# Point mutations in a minibinder against an HK97 gp10 family phage protein

Target sequence: MKQVEEKRTKAFQSEVKGTGVVINYRATLVPVENGEEVSNIYGTISKENKNVGSVSYDKAADRMHTSFEPFSATTAKERQAIMPVAAADVAEIISNK

Starting binder sequence: SSESDENLSEEEKERRYREFARRMQENFPGFSPELDPDTGALSITMDGNVIYVFKRVPDSDLERFFEQILRELAEEEAQQ

Predicted starting complex, target first:
């Protein structure tokens, strides 16, 4: 057995106020000339400990996606509240603020 | 995913999507769906702004999914 890769990760959690929704993120960091940068983010959106959707960010493609399971227990208002929170969370993780 | 004899042609899927879009826009002014051709994700927009996105559904669930969205929007409107 030999080690072929080692990655640094950070974990973050947000609560979407008024909804009972929690988003758990894993950010993968890679070395760059002047420190580290986020290469990916994956977030799991949960309501009552059930997966209701996900968040993803890919630095190489410069793309972020937030999407919901089609028959999830979320309401339209909850989904509308979640979208901007996820966008702000990803932006904050990328900026290391 | 694999298709069966009951899976929808591209033309039939497009027709069902257009009818769903027509029903949404007619019954809930300002709302419209947008389909991402690359992922199959369905975005719901309000006055041109995406307000949330759903992951792709299998063809067999398409009508049930569209009906659920329309029912949900009706329930949200009734709470206003």
């Amino acid at each position: 057995m030999k080690q072929v890769e080692e990655k640094r990760t950070k974990a973050f959690q947000s609560e979407v106020k008024g909804t009972g929704v929690v988003i758990n993120y894993r950010a993968t960091l890679v070395p760059v000339e002047n420190g580290e940068e986020v290469s990916n983010i994956y977030g799991t959106i949960s309501k009552e400990n059930k997966n209701v959707g996900s968040v993803s960010y890919d630095k190489a493609a410069d793309r972020m996606h937030t999407s919901f399971e089609p028959f999830s227990a979320t309401t339209a208002k909850e989904r509308q509240a979640i979208m901007p929170v996820a966008a702000a969370d990803v932006a904050e993780i990328i900026s290391n603020k | 995913s694999s298709e069966s004899d009951e899976n929808l042609s591209e033309e039939e899927k497009e027709r069902r999507y257009r009818e769903f879009a027509r029903r949404m826009q007619e019954n809930f002014p300002g709302f419209s769906p947008e389909l991402d051709p690359d992922t199959g994700a369905l975005s719901i927009t309000m006055d041109g702004n995406v307000i949330y996105v759903f992951k792709r559904v299998p063809d067999s669930d398409l009508e049930r999914f569209f009906e659920q969205i329309l029912r949900e929007l009706a329930e949200e409107e009734a709470q206003q």

The target is an HK97 gp10 family phage protein from Bacteroidales, or possibly one domain of it, and the binder is an 80-residue minibinder. All structures and mutational effects described here come from computation rather than experiment.

The site on the target comprises strand residues (including Ser54, Ser67 and Phe68), a loop (Glu69, Pro70 and Phe71) and a helical surface (Ala76, Arg79, Gln80 and Met83). The binder meets it with its third strand, the following loop and its second helix. Each mutant is compared with the parent sequence, meaning the best design so far.

## 1. D61L

Following D61L, predicted affinity for the target decreases sharply relative to the parent sequence. Asp61, in the binder's second helix, rests against target Phe71. Leucine might seem a natural partner for an aromatic ring, but the mutant cannot be placed reliably on the target, and the original contact does not explain why.

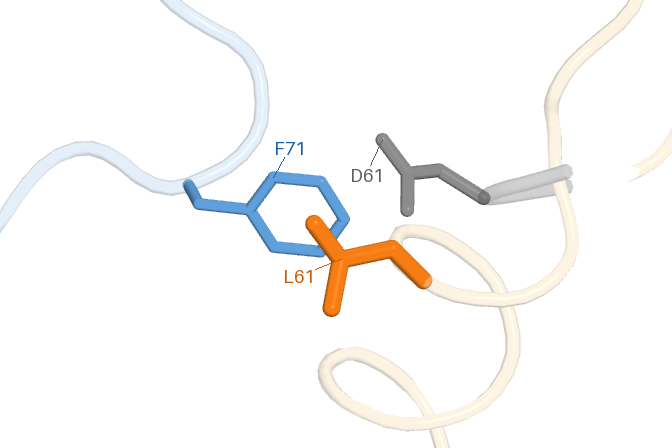
D61L is overlaid on the parent pose beside target Phe71, with the old side chain in gray, the new one in orange and the target in blue. Each close-up shows one of several predicted models, with close polar atoms joined by dashes; the description keeps to bonds found in a majority of the models.

## 2. E72D

Consider E72D, which is predicted to hurt binding severely. Glu72 of the binder's second helix forms a salt bridge with target Arg79, touches target Ala76 and hydrogen-bonds to its backbone. The mutant's binding mode is uncertain. Aspartate keeps the charge but is one methylene shorter, so it may fall short of these partners.

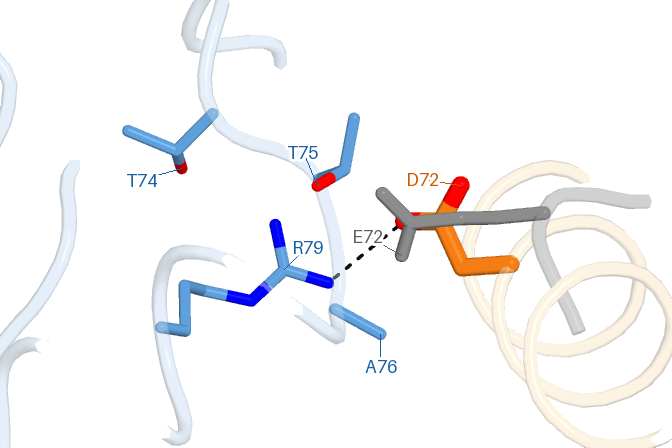
E72D is shown with target Thr74, Thr75, Ala76 and Arg79.

## 3. R64M

The computed outcome of R64M is a large loss of binding. Arg64, also in the binder's second helix, lies against target Phe71. Methionine is long and flexible but lacks the charged guanidinium group, which can interact favorably with aromatic rings. That difference may matter, although there is no dependable model of the mutant complex.

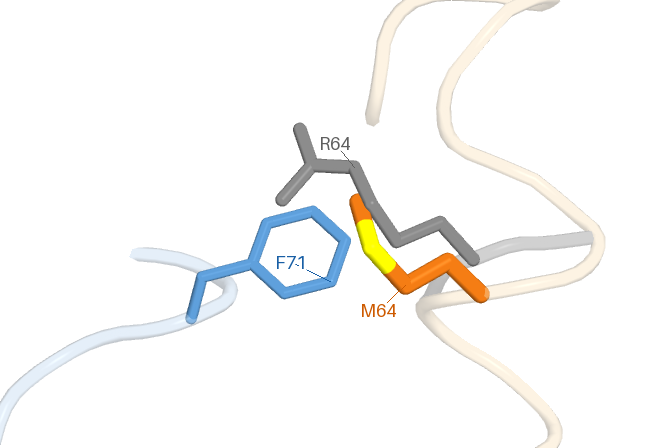
R64M is shown beside target Phe71.

## 4. Y52R

With Y52R in place, the binder is expected to bind far worse. Tyr52, on its third strand, nestles among target Phe68, Ala76, Arg79, Gln80 and Met83. The mutant has no trustworthy pose. Arginine probably fits this partly hydrophobic pocket poorly, and it would bring a positive charge close to target Arg79.

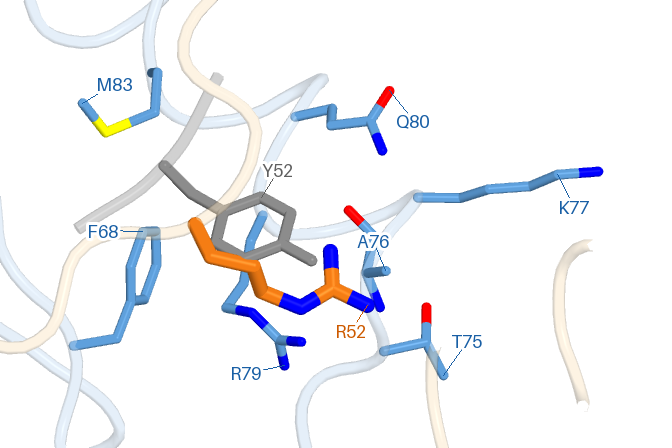
Y52R is overlaid on the parent pose among target Phe68, Ala76, Arg79, Gln80 and Met83.

## 5. E72F

Modelled affinity falls steeply following E72F. Phenylalanine can reproduce neither the salt bridge from binder Glu72 to target Arg79 nor the side-chain hydrogen bond to the backbone of target Ala76. Its own contacts are unresolved, but together with E72D the result suggests that this position needs both charge and reach.

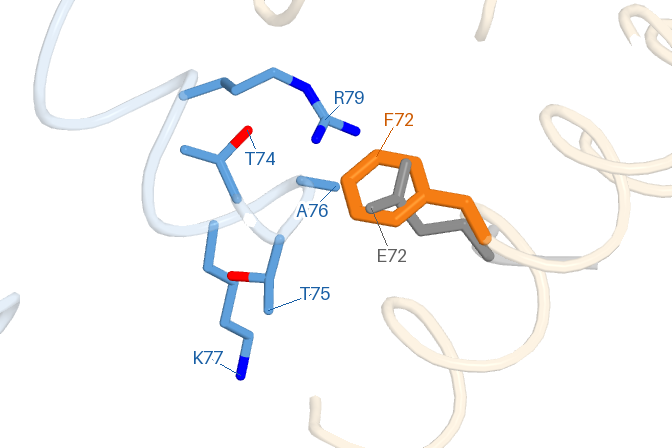
E72F is overlaid on the parent pose near target Thr75, Ala76, Lys77 and Arg79.

## 6. F54E

Now take F54E, which greatly weakens predicted binding. Phe54, on the binder's third strand, contacts target Phe68, Pro70 and Arg79. Glutamate could in principle pair with that arginine, but no convincing complex emerges. A likely cost is moving a carboxylate out of water into largely nonpolar surroundings.

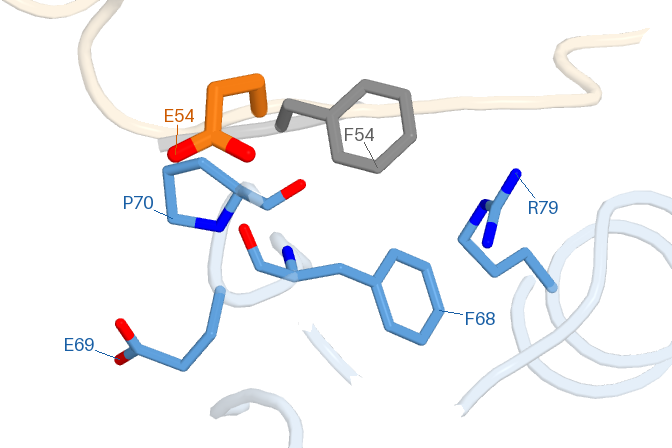
F54E is overlaid on the parent pose with target Phe68, Glu69, Pro70 and Arg79.

## 7. I51H

The result of I51H is a large predicted loss of binding. Ile51, on the binder's third strand, packs against target Gln80, whereas histidine only grazes target Gln80 and Met83. Elsewhere, binder Tyr52 and Lys55 lose their packing with target Phe68, and binder Glu72 loses its hydrogen bond to target Ala76. Replacing an aliphatic side chain with a polar ring thus appears to loosen the wider interface.

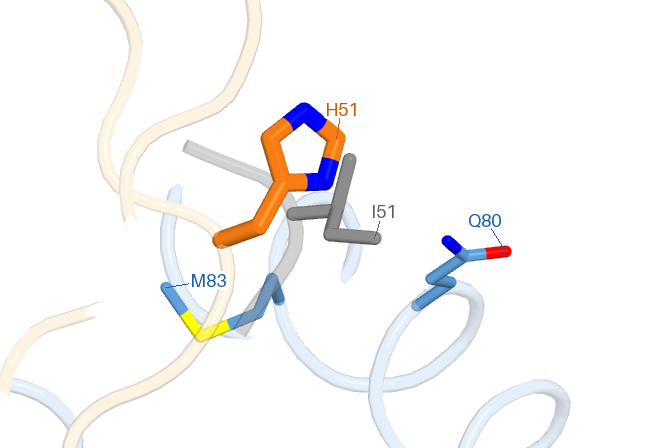
I51H is shown with target Gln80 and Met83.

## 8. V57I

Carrying V57I, the binder is predicted to bind much less well. Val57, in the loop after the binder's third strand, touches target Pro70. Isoleucine adds just one methylene, so space may be tight here, although the mutant's placement is too uncertain to establish a clash.

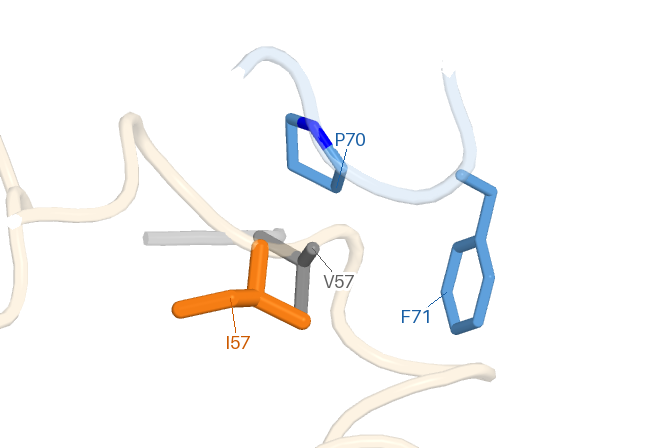
V57I is shown with target Pro70 and Phe71.

## 9. F54I

Relative to the parent sequence, computed affinity drops greatly after F54I. The binder gives up the ring that meets target Phe68, Pro70 and Arg79 for a smaller, β-branched side chain, and its position on the target becomes unclear. In this parent sequence, hydrophobic character alone seems insufficient.

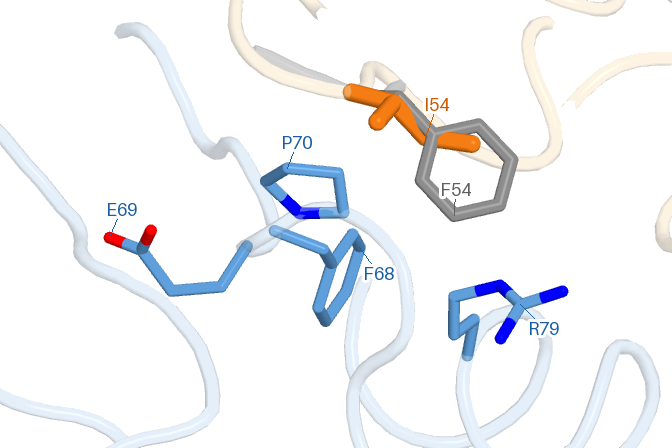
F54I is shown with target Phe68, Glu69, Pro70 and Arg79.

## 10. Q68Y

Turn to Q68Y, which is expected to impair binding severely. Gln68, in the binder's second helix, hydrogen-bonds to the backbone of target Pro70 and leans on target Phe71. No reliable arrangement is found for the mutant. A bulky, rigid tyrosine probably cannot put a hydrogen-bond donor where the glutamine amide sits.

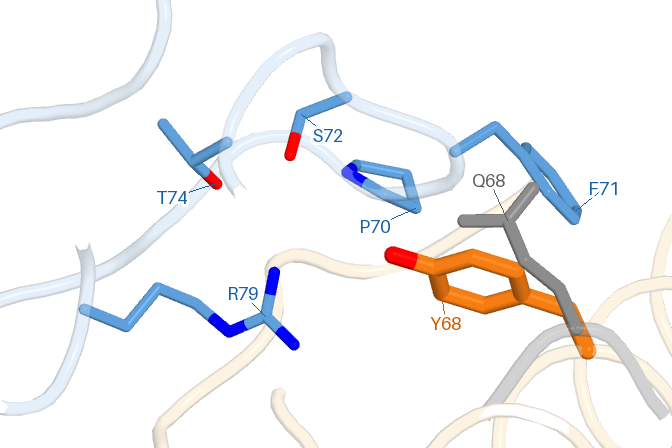
Q68Y is shown with target Pro70, Phe71, Ser72, Thr74 and Arg79.

## 11. F54L

The modelled outcome of F54L is a heavy loss of binding. The mutant's contacts cannot be assigned, but leucine may fail to match the fit of binder Phe54 against target Phe68, Pro70 and Arg79. No mutation so far is retained, so the parent sequence is still the starting design.

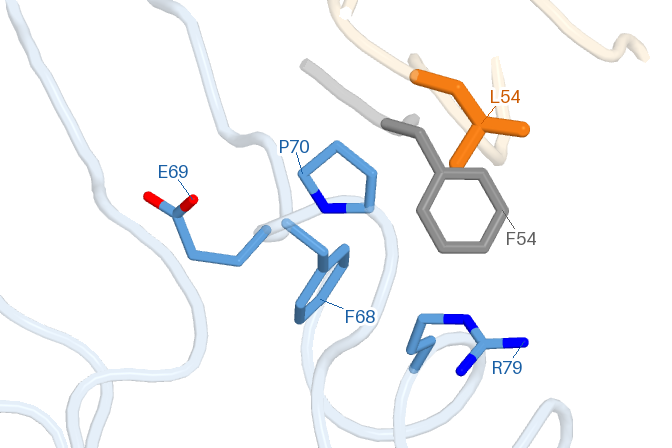
F54L is overlaid on the parent pose with target Phe68, Glu69, Pro70 and Arg79.

## 12. R56K

With R56K in place, the binder is predicted to bind better. Both arginine and lysine at this binder loop position merely brush target Pro70. The change appears at neighboring binder Lys55, which gains a hydrogen bond to target Ser67 and loses its salt bridge with target Glu69. The benefit may therefore be indirect, through a small adjustment of the loop. R56K is carried forward into the parent sequence.

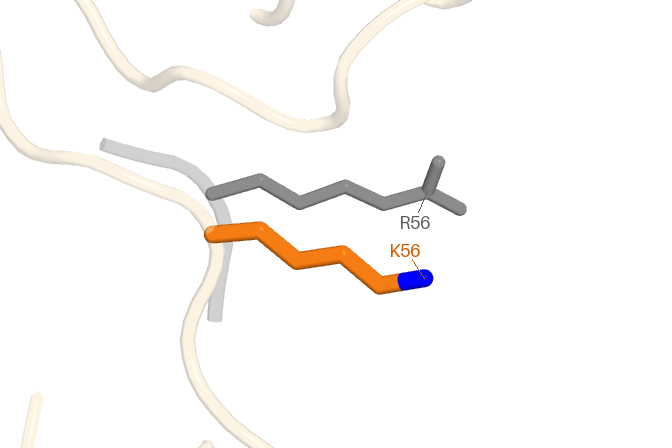
R56K is shown with no target residue close enough to be drawn.

## 13. R64S

Against the new parent sequence, predicted affinity decreases sharply following R64S. Serine is probably too short to reach target Phe71 as binder Arg64 does, though the mutant complex is poorly defined. Since methionine also fares badly, both the length and the guanidinium group of arginine may contribute.

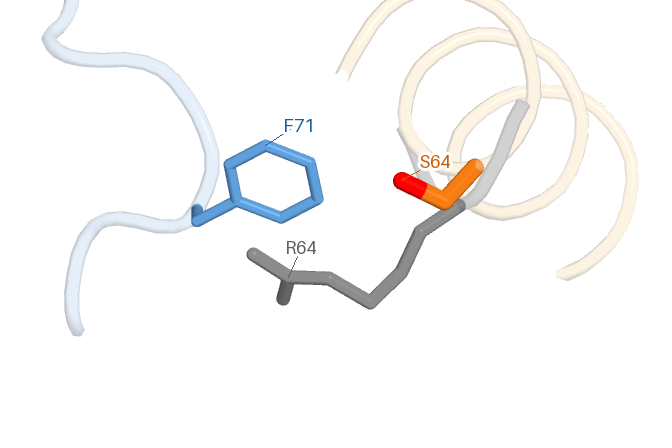
R64S is shown beside target Phe71.

## 14. Y52R

Consider Y52R again, now alongside R56K. It does great harm to predicted binding and again leaves no credible pose. The same result in both backgrounds supports the inference that the pocket between target Phe68 and the target helix prefers the aromatic ring of binder Tyr52 to a positive charge.

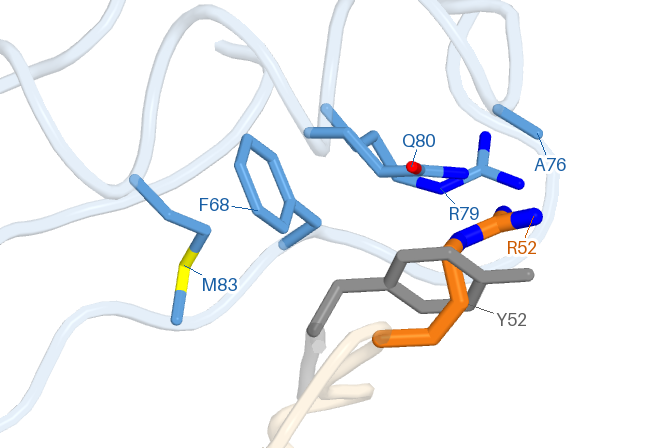
Y52R is overlaid on the parent pose among target Phe68, Ala76, Arg79, Gln80 and Met83.

## 15. F54I

The outcome of F54I, now combined with R56K, is no real change in predicted binding. In this parent sequence, binder Phe54 contacts target Phe68 and Arg79, while isoleucine meets target Pro70 instead. Binder Lys55 regains its salt bridge with target Glu69 but loses its hydrogen bond to target Ser67, and binder Glu72 loses its hydrogen bond to target Ala76.

These exchanges seem to balance, and Phe54 is kept. The same mutation is very costly in the starting design, which shows how much an effect can depend on a nearby residue.

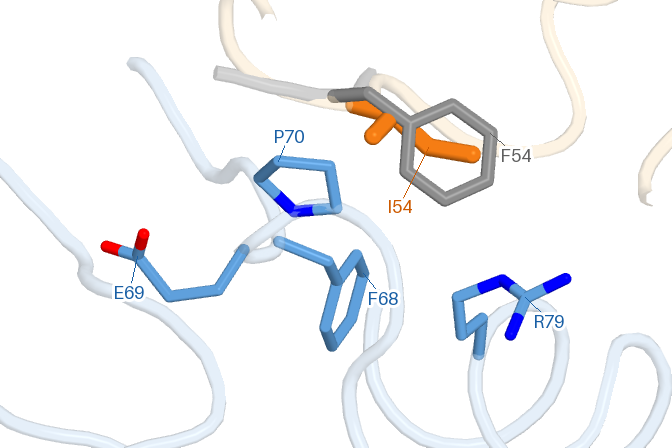
F54I is shown with target Phe68, Glu69, Pro70 and Arg79.

## 16. V53F

Bearing V53F, the binder is expected to bind far more weakly. Val53, on its third strand, sits against target Ser67 and shares a backbone hydrogen bond with target Phe68. Valine suits a β-strand, and a much larger ring could push the paired backbones apart, although the mutant yields no firm structure to confirm this.

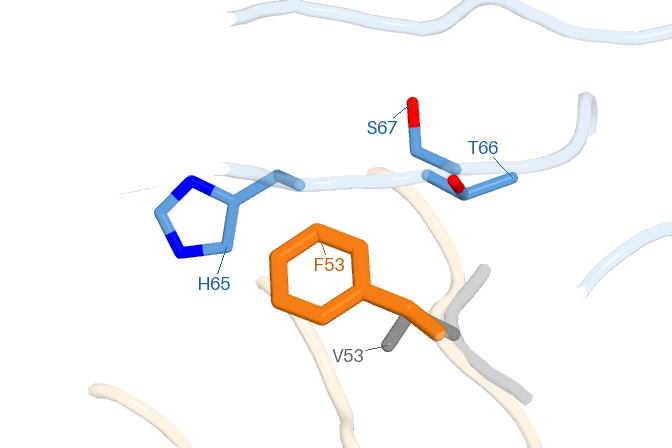
V53F is shown with target His65, Thr66 and Ser67.

## 17. K55I

Computed affinity falls far below that of the parent sequence after K55I. Lys55, in the binder's loop, lies along target Gly53, Ser67, Phe68 and Glu69. It hydrogen-bonds to target Ser54 and Ser67, and its backbone pairs with that of target Phe68. The mutant's pose is unsettled, plausibly because isoleucine has neither the reach nor the amino group for this polar patch.

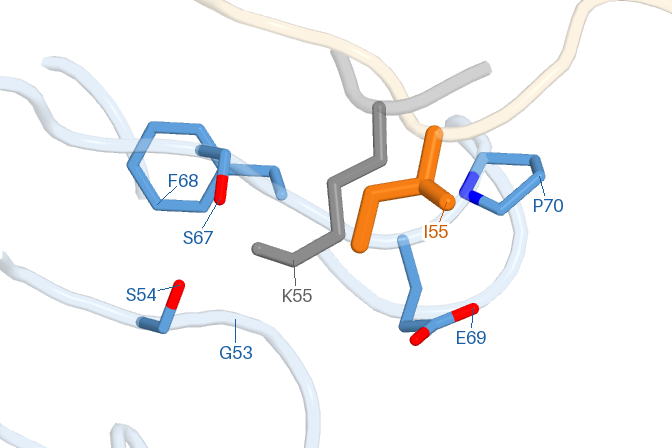
K55I is shown with target Gly53, Ser54, Ser67, Phe68, Glu69 and Pro70.

## 18. I51L

Now take I51L, which greatly helps predicted binding. In the parent sequence, binder Ile51 only skims target Gln80 and Met83, whereas leucine settles against Gln80. Leucine has the same size and nonpolar character but branches farther from the backbone, which may give a better fit. The mutation is retained.

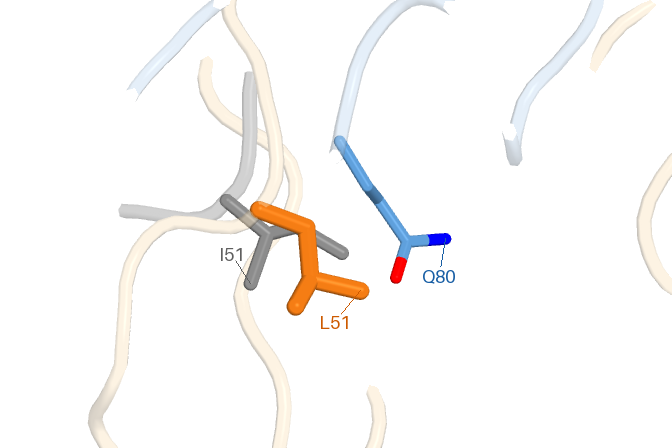
I51L is shown beside target Gln80.

## The resulting design

The best design combines R56K and I51L. It is predicted to bind far better than the starting design, and its interface is modelled with confidence.

Final binder sequence: SSESDENLSEEEKERRYREFARRMQENFPGFSPELDPDTGALSITMDGNVLYVFKKVPDSDLERFFEQILRELAEEEAQQ

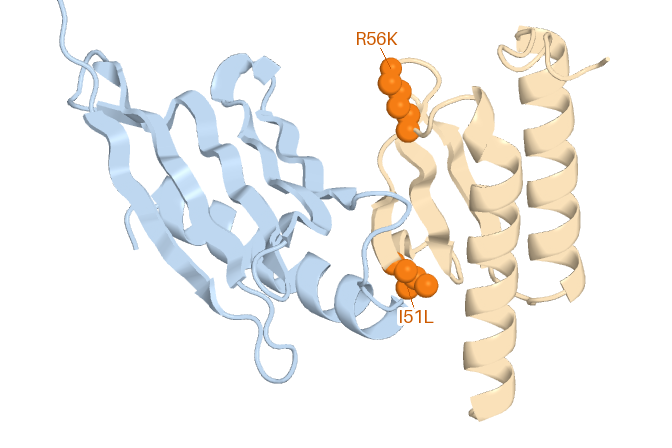
The whole final complex is shown with the target in pale blue, the binder in pale orange and the side chains changed by I51L and R56K as orange spheres.

## What this target wants from a binder

The predictions favor a binder that pairs with the backbone of target Phe68 through positions 53 and 55, with a compact valine at the former and, at the latter, a lysine reaching target Ser54 and Ser67. Binder Leu51 supplies aliphatic packing against target Gln80, and aromatic Tyr52 fills the adjoining pocket. Binder position 54 favors phenylalanine, with isoleucine tolerated when position 56 is lysine, itself preferred to arginine.

On the binder's second helix, the favored arrangement surrounds target Phe71 with Asp61, Arg64, Phe65 and Gln68, although Phe65 is untested by mutation. Binder Gln68 offers an amide to the backbone of target Pro70, and binder Glu72 offers a carboxylate long enough to reach target Arg79.

The predictions argue against charged residues at binder positions 52 and 54, histidine at 51, added bulk at 53 and 57, and shorter side chains at 64 and 72. They also disfavor replacing the polar residues at 55, 61, 64, 68 and 72 with hydrophobic or aromatic ones. Both predicted gains come from conservative mutations at lightly engaged positions beside the central contacts.